Designing a minibinder against a SufD family protein

A site where a β-strand edge lies beside a helix poses a mixed chemical problem: a binder must accommodate polar backbone groups, oily side chains and charges within a small area. The target here, a SufD family Fe-S cluster assembly protein from Sphingomonadaceae (possibly a single domain of it), presented such a site.

Target sequence: MSALPTRHDEEWRYAPAEVLAGLKALPDAQKIAVAAGETHPLYKCVSTGAANKVDIQRYQIDIAEGGRCEAFFLLTGGGYKRLDIDVTLAEGAHFELGAVGIGRGEEVTEIVTRLRHIAPGATSNQVMRGVAMDKSTITMIGRIDVAKDAQKTDASLGAKGLLLDRTATINAKPELEIYADDVKCAHGCAIGQLDEMALFYAQQRGLPMAEARNLLMQAFVAEAYGEIADSKWRDHMIGYAEAALRGTF

Starting binder, 94 residues: MDLAEIRRLVAAEVDDAAAEINEDDDAEASLDPVFRLDDDGVLTIYIILSVDDSDPDREYEIDLDITTSDGRSIDRSGEINPNINFIAFDVSVS

Structure prediction before any mutation:
């Protein structure tokens, strides 16, 4: 059993104190071993359960040589939702992540990843999108560690957030620890509001303000699912994200 | 088309399916429906699986077989599991 987290742990710094105080145990991480040269899909929509529900899902993903894991998540609803993903990439492995958090009311959503590039030539790409309404909080933390032996690594993480209300909060903390010389690593985050110029152009096409806002929010979150290879699953993830944005459930 | 009726019938079906899963597998599962109606009149019914302490490789078959009061029939089936924990059924409503 691992020790229970506190806000002194960097990965848990933004977690609500009452959630941490109520924890009796962390759920075990689901272990996923992706065999060499194989592709493992992981498409998850986190429950919309009761407003006071605490839902912590943890994954430990080991990707063998030339293997590929393609993970796409939608987190919405509930009281507190946390996604913890720990990935180790062997030679030539690939990890693809698209994750969307949509928060309303006083919901708290945390998306936390740690990628360890331990061998040469592995690649990774992480796209995180958060849309926070009302008094909700969305946290997006991504850490990429590149070991000295992991030459030719190509890793990227983009975390973007939209604040739709002045009472909402978005925390975005991309981190890099790079010990190899010959690598391409990029990370960045941006937190803002809907682009007023883009809203203006959509309205010039005759859209009411509400529909223009919905269109821009849909395009924003759809960016997280662009790398889903199967168009049927991509359309389903985008459709569900759209439904979550509208709040018509 | 009466979307409120469809929601009610689907909710009853997924509740029955979840109860069957829990009895058969001695599990703590729930199935939650989510509905989306697009501008083209296509209703998408998403069914989200939440299950505690499950085998992540366990697949569950989900069947919807409902008939509305105006005679519309919705007959769909698919498989769902903890790794790909939702399924979507498209239904034309126009």
């Amino acid at each position: 059993m691992s020790a229970l987290p506190t806000r002194h742990d960097e990965e848990w710094r933004y977690a609500p104190a009452e959630v941490l105080a109520g924890l009796k145990a962390l759920p075990d991480a689901q272990k996923i071993a992706v065999a060499a040269g194989e592709t493992h899909p992981l498409y998850k929509c986190v429950s919309t359960g009761a407003a006071n529900k605490v839902d912590i899902q943890r994954y430990q993903i080991d990707i063998a040589e030339g293997g590929r894991c393609e993970a796409f998540f939608l987190l919405t609803g509930g009281g507190y939702k946390r996604l913890d993903i720990d990935v180790t990439l062997a030679e030539g492995a690939h990890f693809e992540l698209g994750a969307v958090g949509i928060g309303r009311g006083e919901e708290v959503t945390e998306i936390v990843t740690r990628l360890r590039h331990i061998a040469p030539g592995a690649t990774s790409n992480q796209v995180m999108r958060g849309v926070a309404m009302d008094k909700s909080t969305i946290t997006m933390i991504g850490r990429i560690d590149v070991a000295k032996d992991a030459q030719k690594t190509d890793a990227s993480l983009g975390a973007k957030g939209l604040l739709l209300d002045r009472t909402a909060t978005i925390n975005a903390k991309p981190e890099l620890e790079i010990y190899a010389d010959d690598v391409k690593c990029a990370h960045g985050c941006a937190i803002g509001q809907l682009d007023e110029m883009a809203l203006f152009y959509a309205q010039q096409r005759g859209l009411p303000m509400a529909e223009a806002r919905n269109l821009l929010m849909q395009a924003f979150v759809a960016e997280a699912y662009g790398e889903i290879a199967d168009s049927k699953w991509r359309d389903h993830m985008i459709g569900y994200a759209e439904a979550a944005l509208r709040g018509t459930f | 088309m009466d979307l409120a009726e469809i929601r009610r019938l689907v909710a009853a079906e997924v509740d029955d399916a979840a109860a069957e899963i829990n009895e058969d597998d001695d599990a703590e599962a729930s199935l939650d429906p989510v509905f989306r109606l697009d501008d083209d009149g296509v209703l998408t019914i998403y069914i989200i699986l939440s299950v505690d302490d499950s085998d992540p490789d366990r697949e569950y078959e989900i069947d919807l077989d409902i008939t509305t009061s105006d005679g519309r029939s919705i007959d769909r089936s698919g498989e769902i599991n903890p790794n790909i924990n939702f399924i979507a059924f498209d239904v034309s409503v126009s």

A binder loop paired with the target strand around Tyr43, while the binder's sheet covered the target helix bearing Trp233 and Tyr240. Each candidate was compared with the parent, the best design up to that point. All verdicts on binding were computed from predicted structures, and nothing was measured.

1. The first candidate changed binder alanine 27 to glycine, proline 33 to serine and isoleucine 84 to valine. Only Ile84 had steady contacts, with the target's Pro41, Tyr43 and Trp233. The swaps were predicted to be tolerated, ranking about level, and were not kept. Val84 reached the same partners, suggesting that a slightly smaller hydrophobic side chain could serve here.

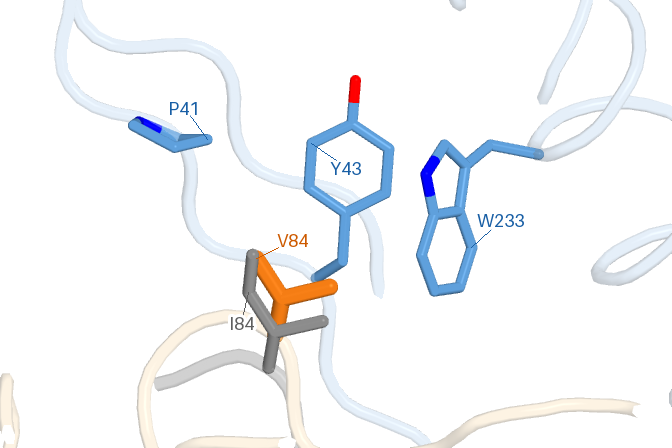
Isoleucine 84 to valine, with the old side chain gray, the new one orange, and target Pro41, Tyr43 and Trp233 blue. Each close-up shows one of several predicted models, with close polar atoms joined by dashes; only those that persist from model to model count as bonds in the text.

2. Next came tyrosine 46 to serine, serine 50 to lysine and isoleucine 84 to serine. Tyr46 had lain against target His236 and Tyr240 and hydrogen-bonded to their backbone, Ser50 had grazed target Ser47, and Ile84 had occupied its hydrophobic patch. The result was a large predicted loss. The binder could no longer be placed reliably, perhaps because the serines left nonpolar surface uncovered, though no swap was tested alone.

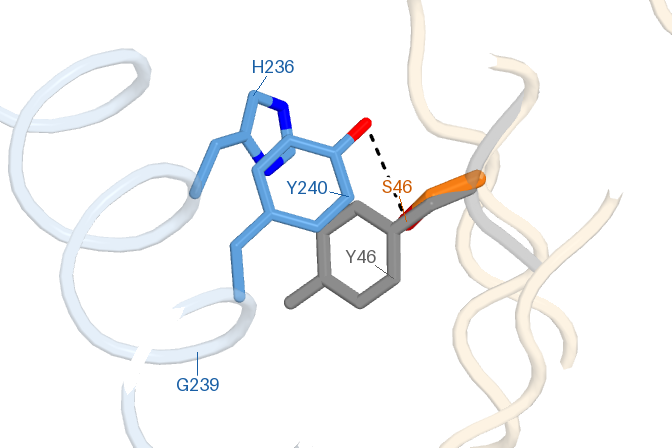
Tyrosine 46 to serine, beside target His236, Gly239 and Tyr240.

3. This candidate combined proline 56 to asparagine, asparagine 83 to glutamate and asparagine 85 to glycine. Pro56 had brushed target Gln30. Both asparagines had paired backbone to backbone with target Tyr43, with Asn83 also bonding to target Gln30 and Asn85 to target Cys45. It ranked far worse, with no dependable binding arrangement. A flexible glycine or a new charge may have unsettled the strand pairing.

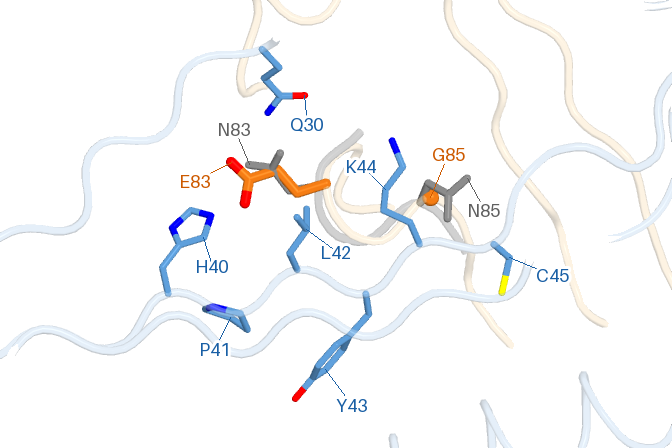
Asparagine 83 to glutamate and asparagine 85 to glycine, overlaid on the parent's pose near target Gln30 and His40 through Cys45.

4. The swaps here were arginine 36 to serine, asparagine 85 to tryptophan and aspartate 90 to asparagine. Arg36 had formed a salt bridge with target Glu242, Asn85 had bonded to the strand edge, and Asp90 had skimmed target His236. Together they were predicted to diminish binding greatly. Tryptophan may have crowded the strand edge, but the modelled complex was too uncertain to show a cause.

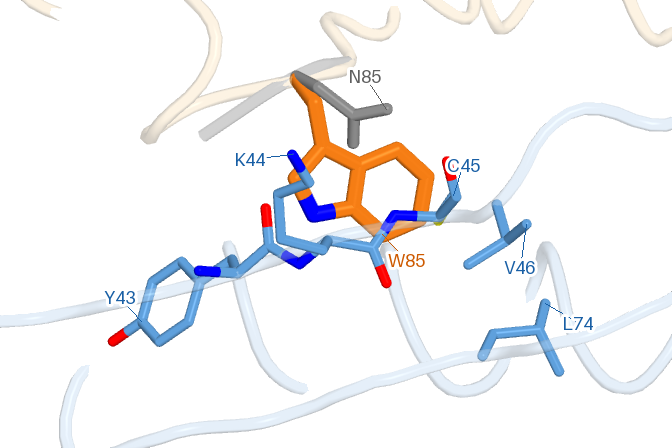
Asparagine 85 to tryptophan, overlaid on the parent's pose near target Tyr43, Lys44 and Cys45.

5. Arginine 7 to tyrosine was tried with phenylalanine 35 to leucine and proline 56 to alanine. The old residues had made only glancing contacts: Arg7 with target Thr248, Phe35 with target Thr248 and Phe249, and Pro56 with target Gln30. The combination was predicted to be damaging. Its placement became uncertain, which those faint contacts did not explain.

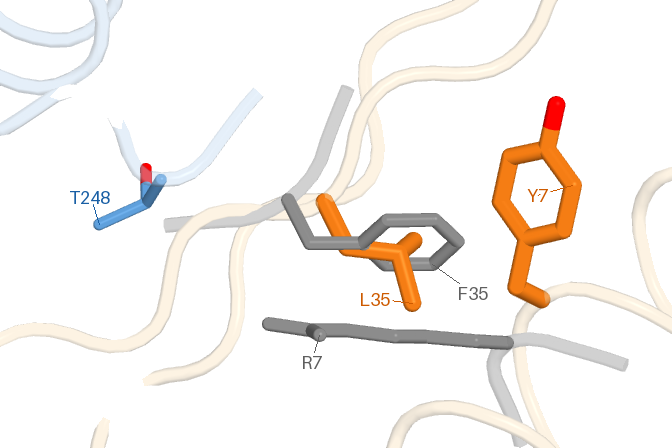
Phenylalanine 35 to leucine and arginine 7 to tyrosine, with target Thr248.

6. Another candidate changed isoleucine 48 to leucine, asparagine 83 to serine and isoleucine 84 to methionine. Ile48 had rested against target Cys45 and Tyr240, while both loop residues had met target Tyr43 and its neighbors. It ranked about the same, so the parent stayed. Leu48 touched target Cys45 and Ser47, and Met84 kept the old partners. Ser83 gave up target Gln30 and Leu42 but retained the backbone pairing, which probably mattered more.

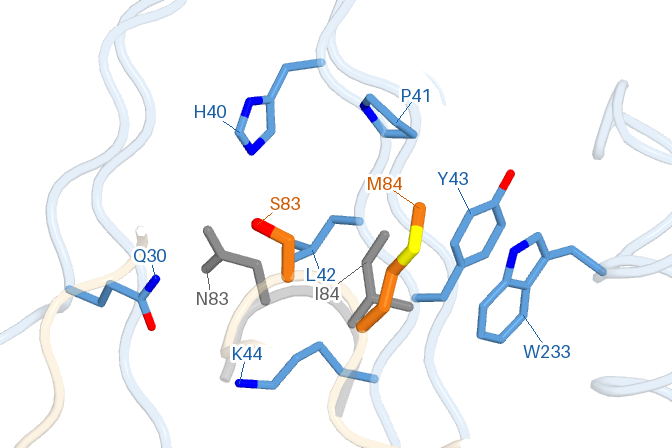
Asparagine 83 to serine and isoleucine 84 to methionine, near target Gln30, Pro41, Leu42, Tyr43 and Trp233.

7. Phenylalanine 35 to asparagine came with arginine 36 to glutamate and isoleucine 84 to valine. Phe35 had lightly met the target's tail, Arg36 had paired with target Glu242, and Ile84 had leaned on target Tyr43 and Trp233. A predicted loss followed, with no trustworthy placement. Valine had been tolerated earlier, so likelier causes were repulsion between Glu36 and target Glu242 or removal of the Phe35 ring.

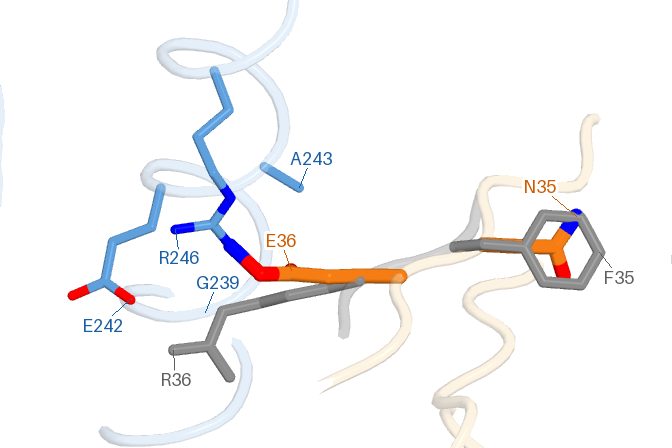
Arginine 36 to glutamate and phenylalanine 35 to asparagine, near target Gly239, Glu242, Ala243 and Arg246.

8. A single swap, isoleucine 48 to asparagine, altered the binder's second strand where it touched target Cys45 and Tyr240. It was predicted to boost binding greatly, and this candidate became the parent. Asn48 hydrogen-bonded to the backbone of Cys45 and to Tyr240. Its amide probably satisfied a polar group on the strand edge that isoleucine could only cover.

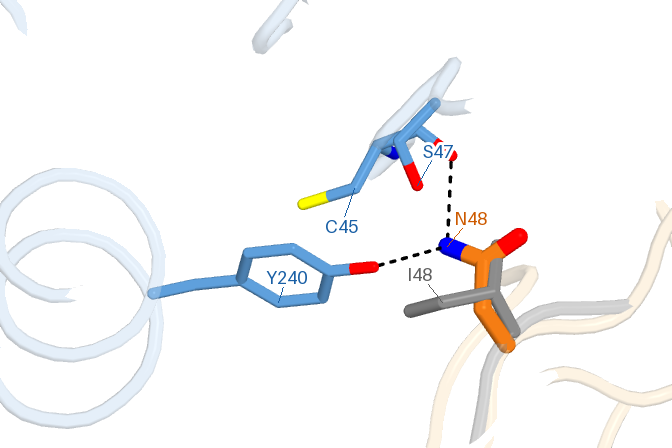
Isoleucine 48 to asparagine, among target Cys45, Ser47 and Tyr240.

9. That parent received aspartate 24 to glutamate, valine 34 to alanine and arginine 36 to leucine. Asp24 had lacked steady contacts, Val34 had pressed on target Tyr240 and Phe249, and Arg36 had touched target Gly239 and bridged to Glu242. The set was predicted to be advantageous and was carried forward. Leu36 lay along target Gly239, Glu242 and Ala243, Ala34 scarcely reached Tyr240, and binder Leu43 now met Phe249. A closer nonpolar fit may have outweighed the salt bridge, although the credit could not be divided.

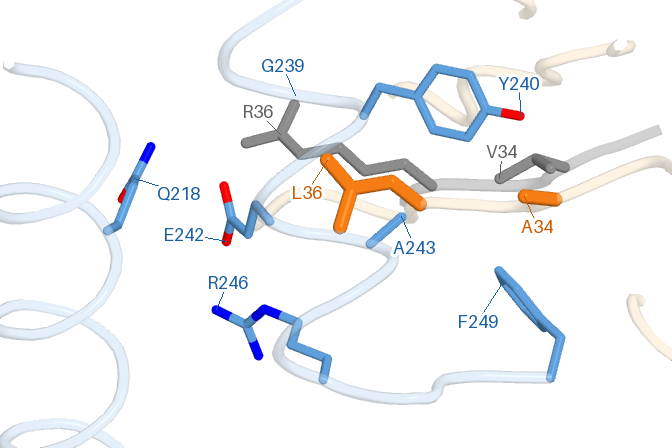
Arginine 36 to leucine and valine 34 to alanine, near target Gly239, Tyr240, Glu242, Ala243 and Phe249.

10. Alanine 34 to valine and leucine 36 to arginine were combined with asparagine 48 to glutamine. Ala34 and Leu36 had faced the target helix, and Asn48 had bonded to the backbone of target Cys45. This candidate ranked worse. Val34 and Arg36 resumed their earlier contacts, while Gln48 hydrogen-bonded to target Ser47, Thr48 and Tyr240 instead of Cys45. Binder Arg7 and Phe35 lost touch with target Phe249. The longer amide, the reversions or both could have been responsible.

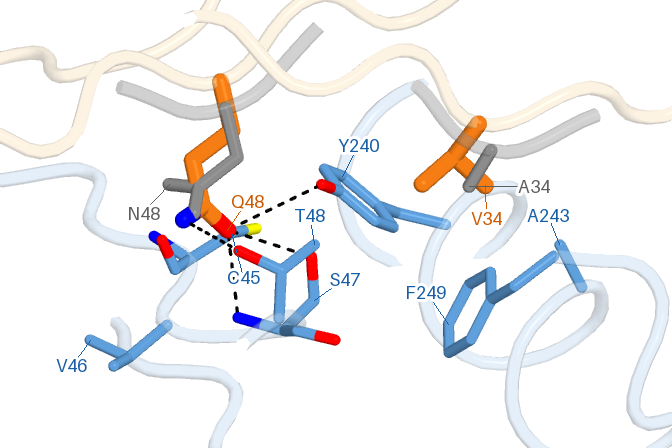
Asparagine 48 to glutamine and alanine 34 to valine, near target Cys45, Ser47, Thr48, Tyr240 and Phe249.

11. The next swaps were asparagine 48 to glycine, proline 82 to leucine and isoleucine 84 to valine. Asn48 had engaged target Cys45, the Pro82 backbone had bonded to target Gln30 and Lys44, and Ile84 had touched target Tyr43 and Trp233. They were predicted to diminish binding. Val84 held its contacts, Leu82 kept only the Lys44 bond, and Gly48 merely grazed target Tyr240. Losing the bond to Cys45 was a plausible cause, though it was not isolated.

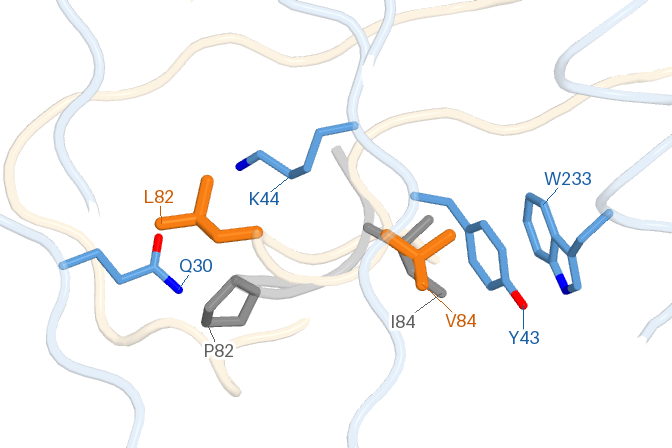
Isoleucine 84 to valine and proline 82 to leucine, near target Gln30, Tyr43, Lys44 and Trp233.

12. Phenylalanine 86 to leucine was tried alone. This ring, on the binder's fifth strand, had nestled among target Tyr43, Lys44, Trp233, Met237 and Tyr240. The swap was predicted to be damaging. Leu86 reached only target Cys45 and Tyr240, suggesting that the larger aromatic side chain better filled the space between strand and helix.

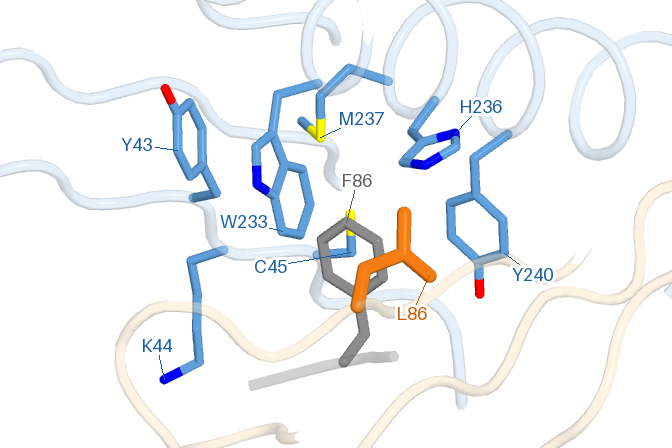
Phenylalanine 86 to leucine, among target Tyr43, Cys45, Trp233, Met237 and Tyr240.

13. Aspartate 52 to glutamine changed a second-strand residue that had formed a salt bridge with target Lys53. The ranking was essentially unchanged, and the parent stayed. Gln52 only brushed target Val54 and Asp55. The bridge apparently added little, as is common when water competes for charged groups.

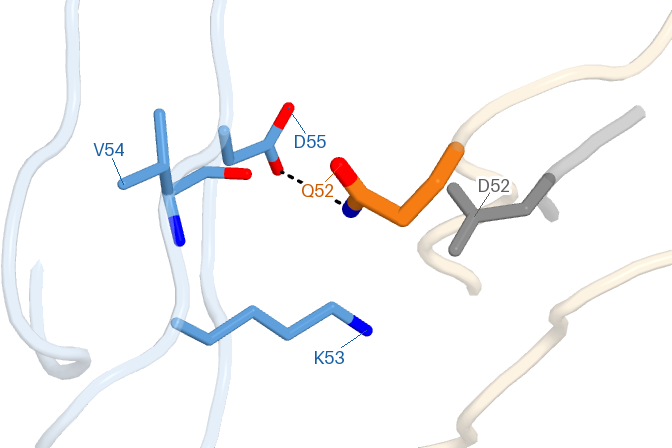
Aspartate 52 to glutamine, beside target Lys53, Val54 and Asp55.

14. Alanine 11 to glutamate and aspartate 25 to tyrosine accompanied tyrosine 46 to phenylalanine. Ala11 and Asp25, on the binder's helix, had no lasting target contacts, whereas Tyr46 had lain on target His236, Gly239 and Tyr240 and bonded to that helix's backbone. The outcome was a predicted gain, and the swaps were kept. Phe46 covered the same residues plus target Ala243, while Glu11 and Tyr25 made no steady contact. A hydroxyl may have been unhelpful against an already hydrogen-bonded helix backbone, but indirect effects of the other swaps remained possible.

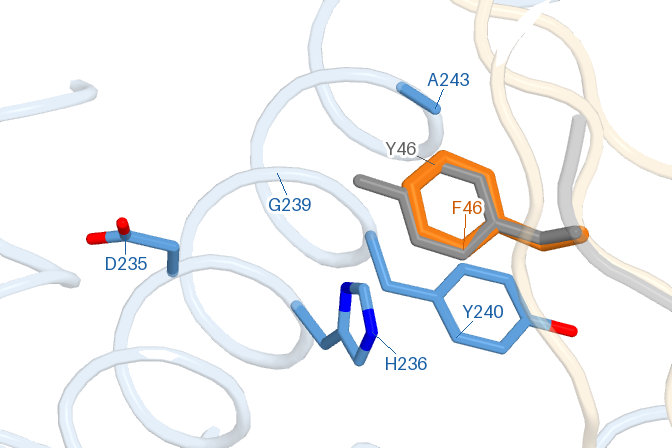
Tyrosine 46 to phenylalanine, against target His236, Gly239, Tyr240 and Ala243.

Candidate 14 was the best overall, ranking far better than the start, with a confidently predicted interface. It carried Asn48 from candidate 8; Glu24, Ala34 and Leu36 from candidate 9; and its own Glu11, Tyr25 and Phe46.

Final sequence: MDLAEIRRLVEAEVDDAAAEINEEYDAEASLDPAFLLDDDGVLTIFINLSVDDSDPDREYEIDLDITTSDGRSIDRSGEINPNINFIAFDVSVS

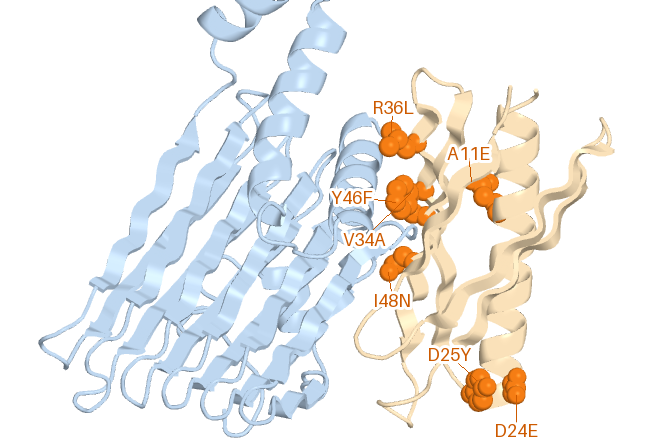
The final complex, with the target pale blue, the binder pale orange, and side chains that differ from the start as orange spheres.

Overall, the predictions favored hydrogen bonds along the target's strand edge and nonpolar cover over its helix. The clearest evidence supported a short amide at binder position 48, reaching the backbone of target Cys45, and an aromatic ring at position 86, between target Tyr43, Trp233, Met237 and Tyr240. Binder residues 82 to 85 followed the strand edge, with isoleucine, valine or methionine acceptable at 84. On the weaker evidence of combined swaps, the helix suited phenylalanine at binder position 46, leucine at 36 and alanine at 34, and the salt bridges to target Glu242 and Lys53 appeared dispensable.

The predictions disfavored shrinking binder Phe86 to leucine. They also cautioned, always in combination with other swaps, against glycine or glutamine at 48, serine at 46 or 84, glycine or tryptophan at 85, and glutamate at 36 or 83.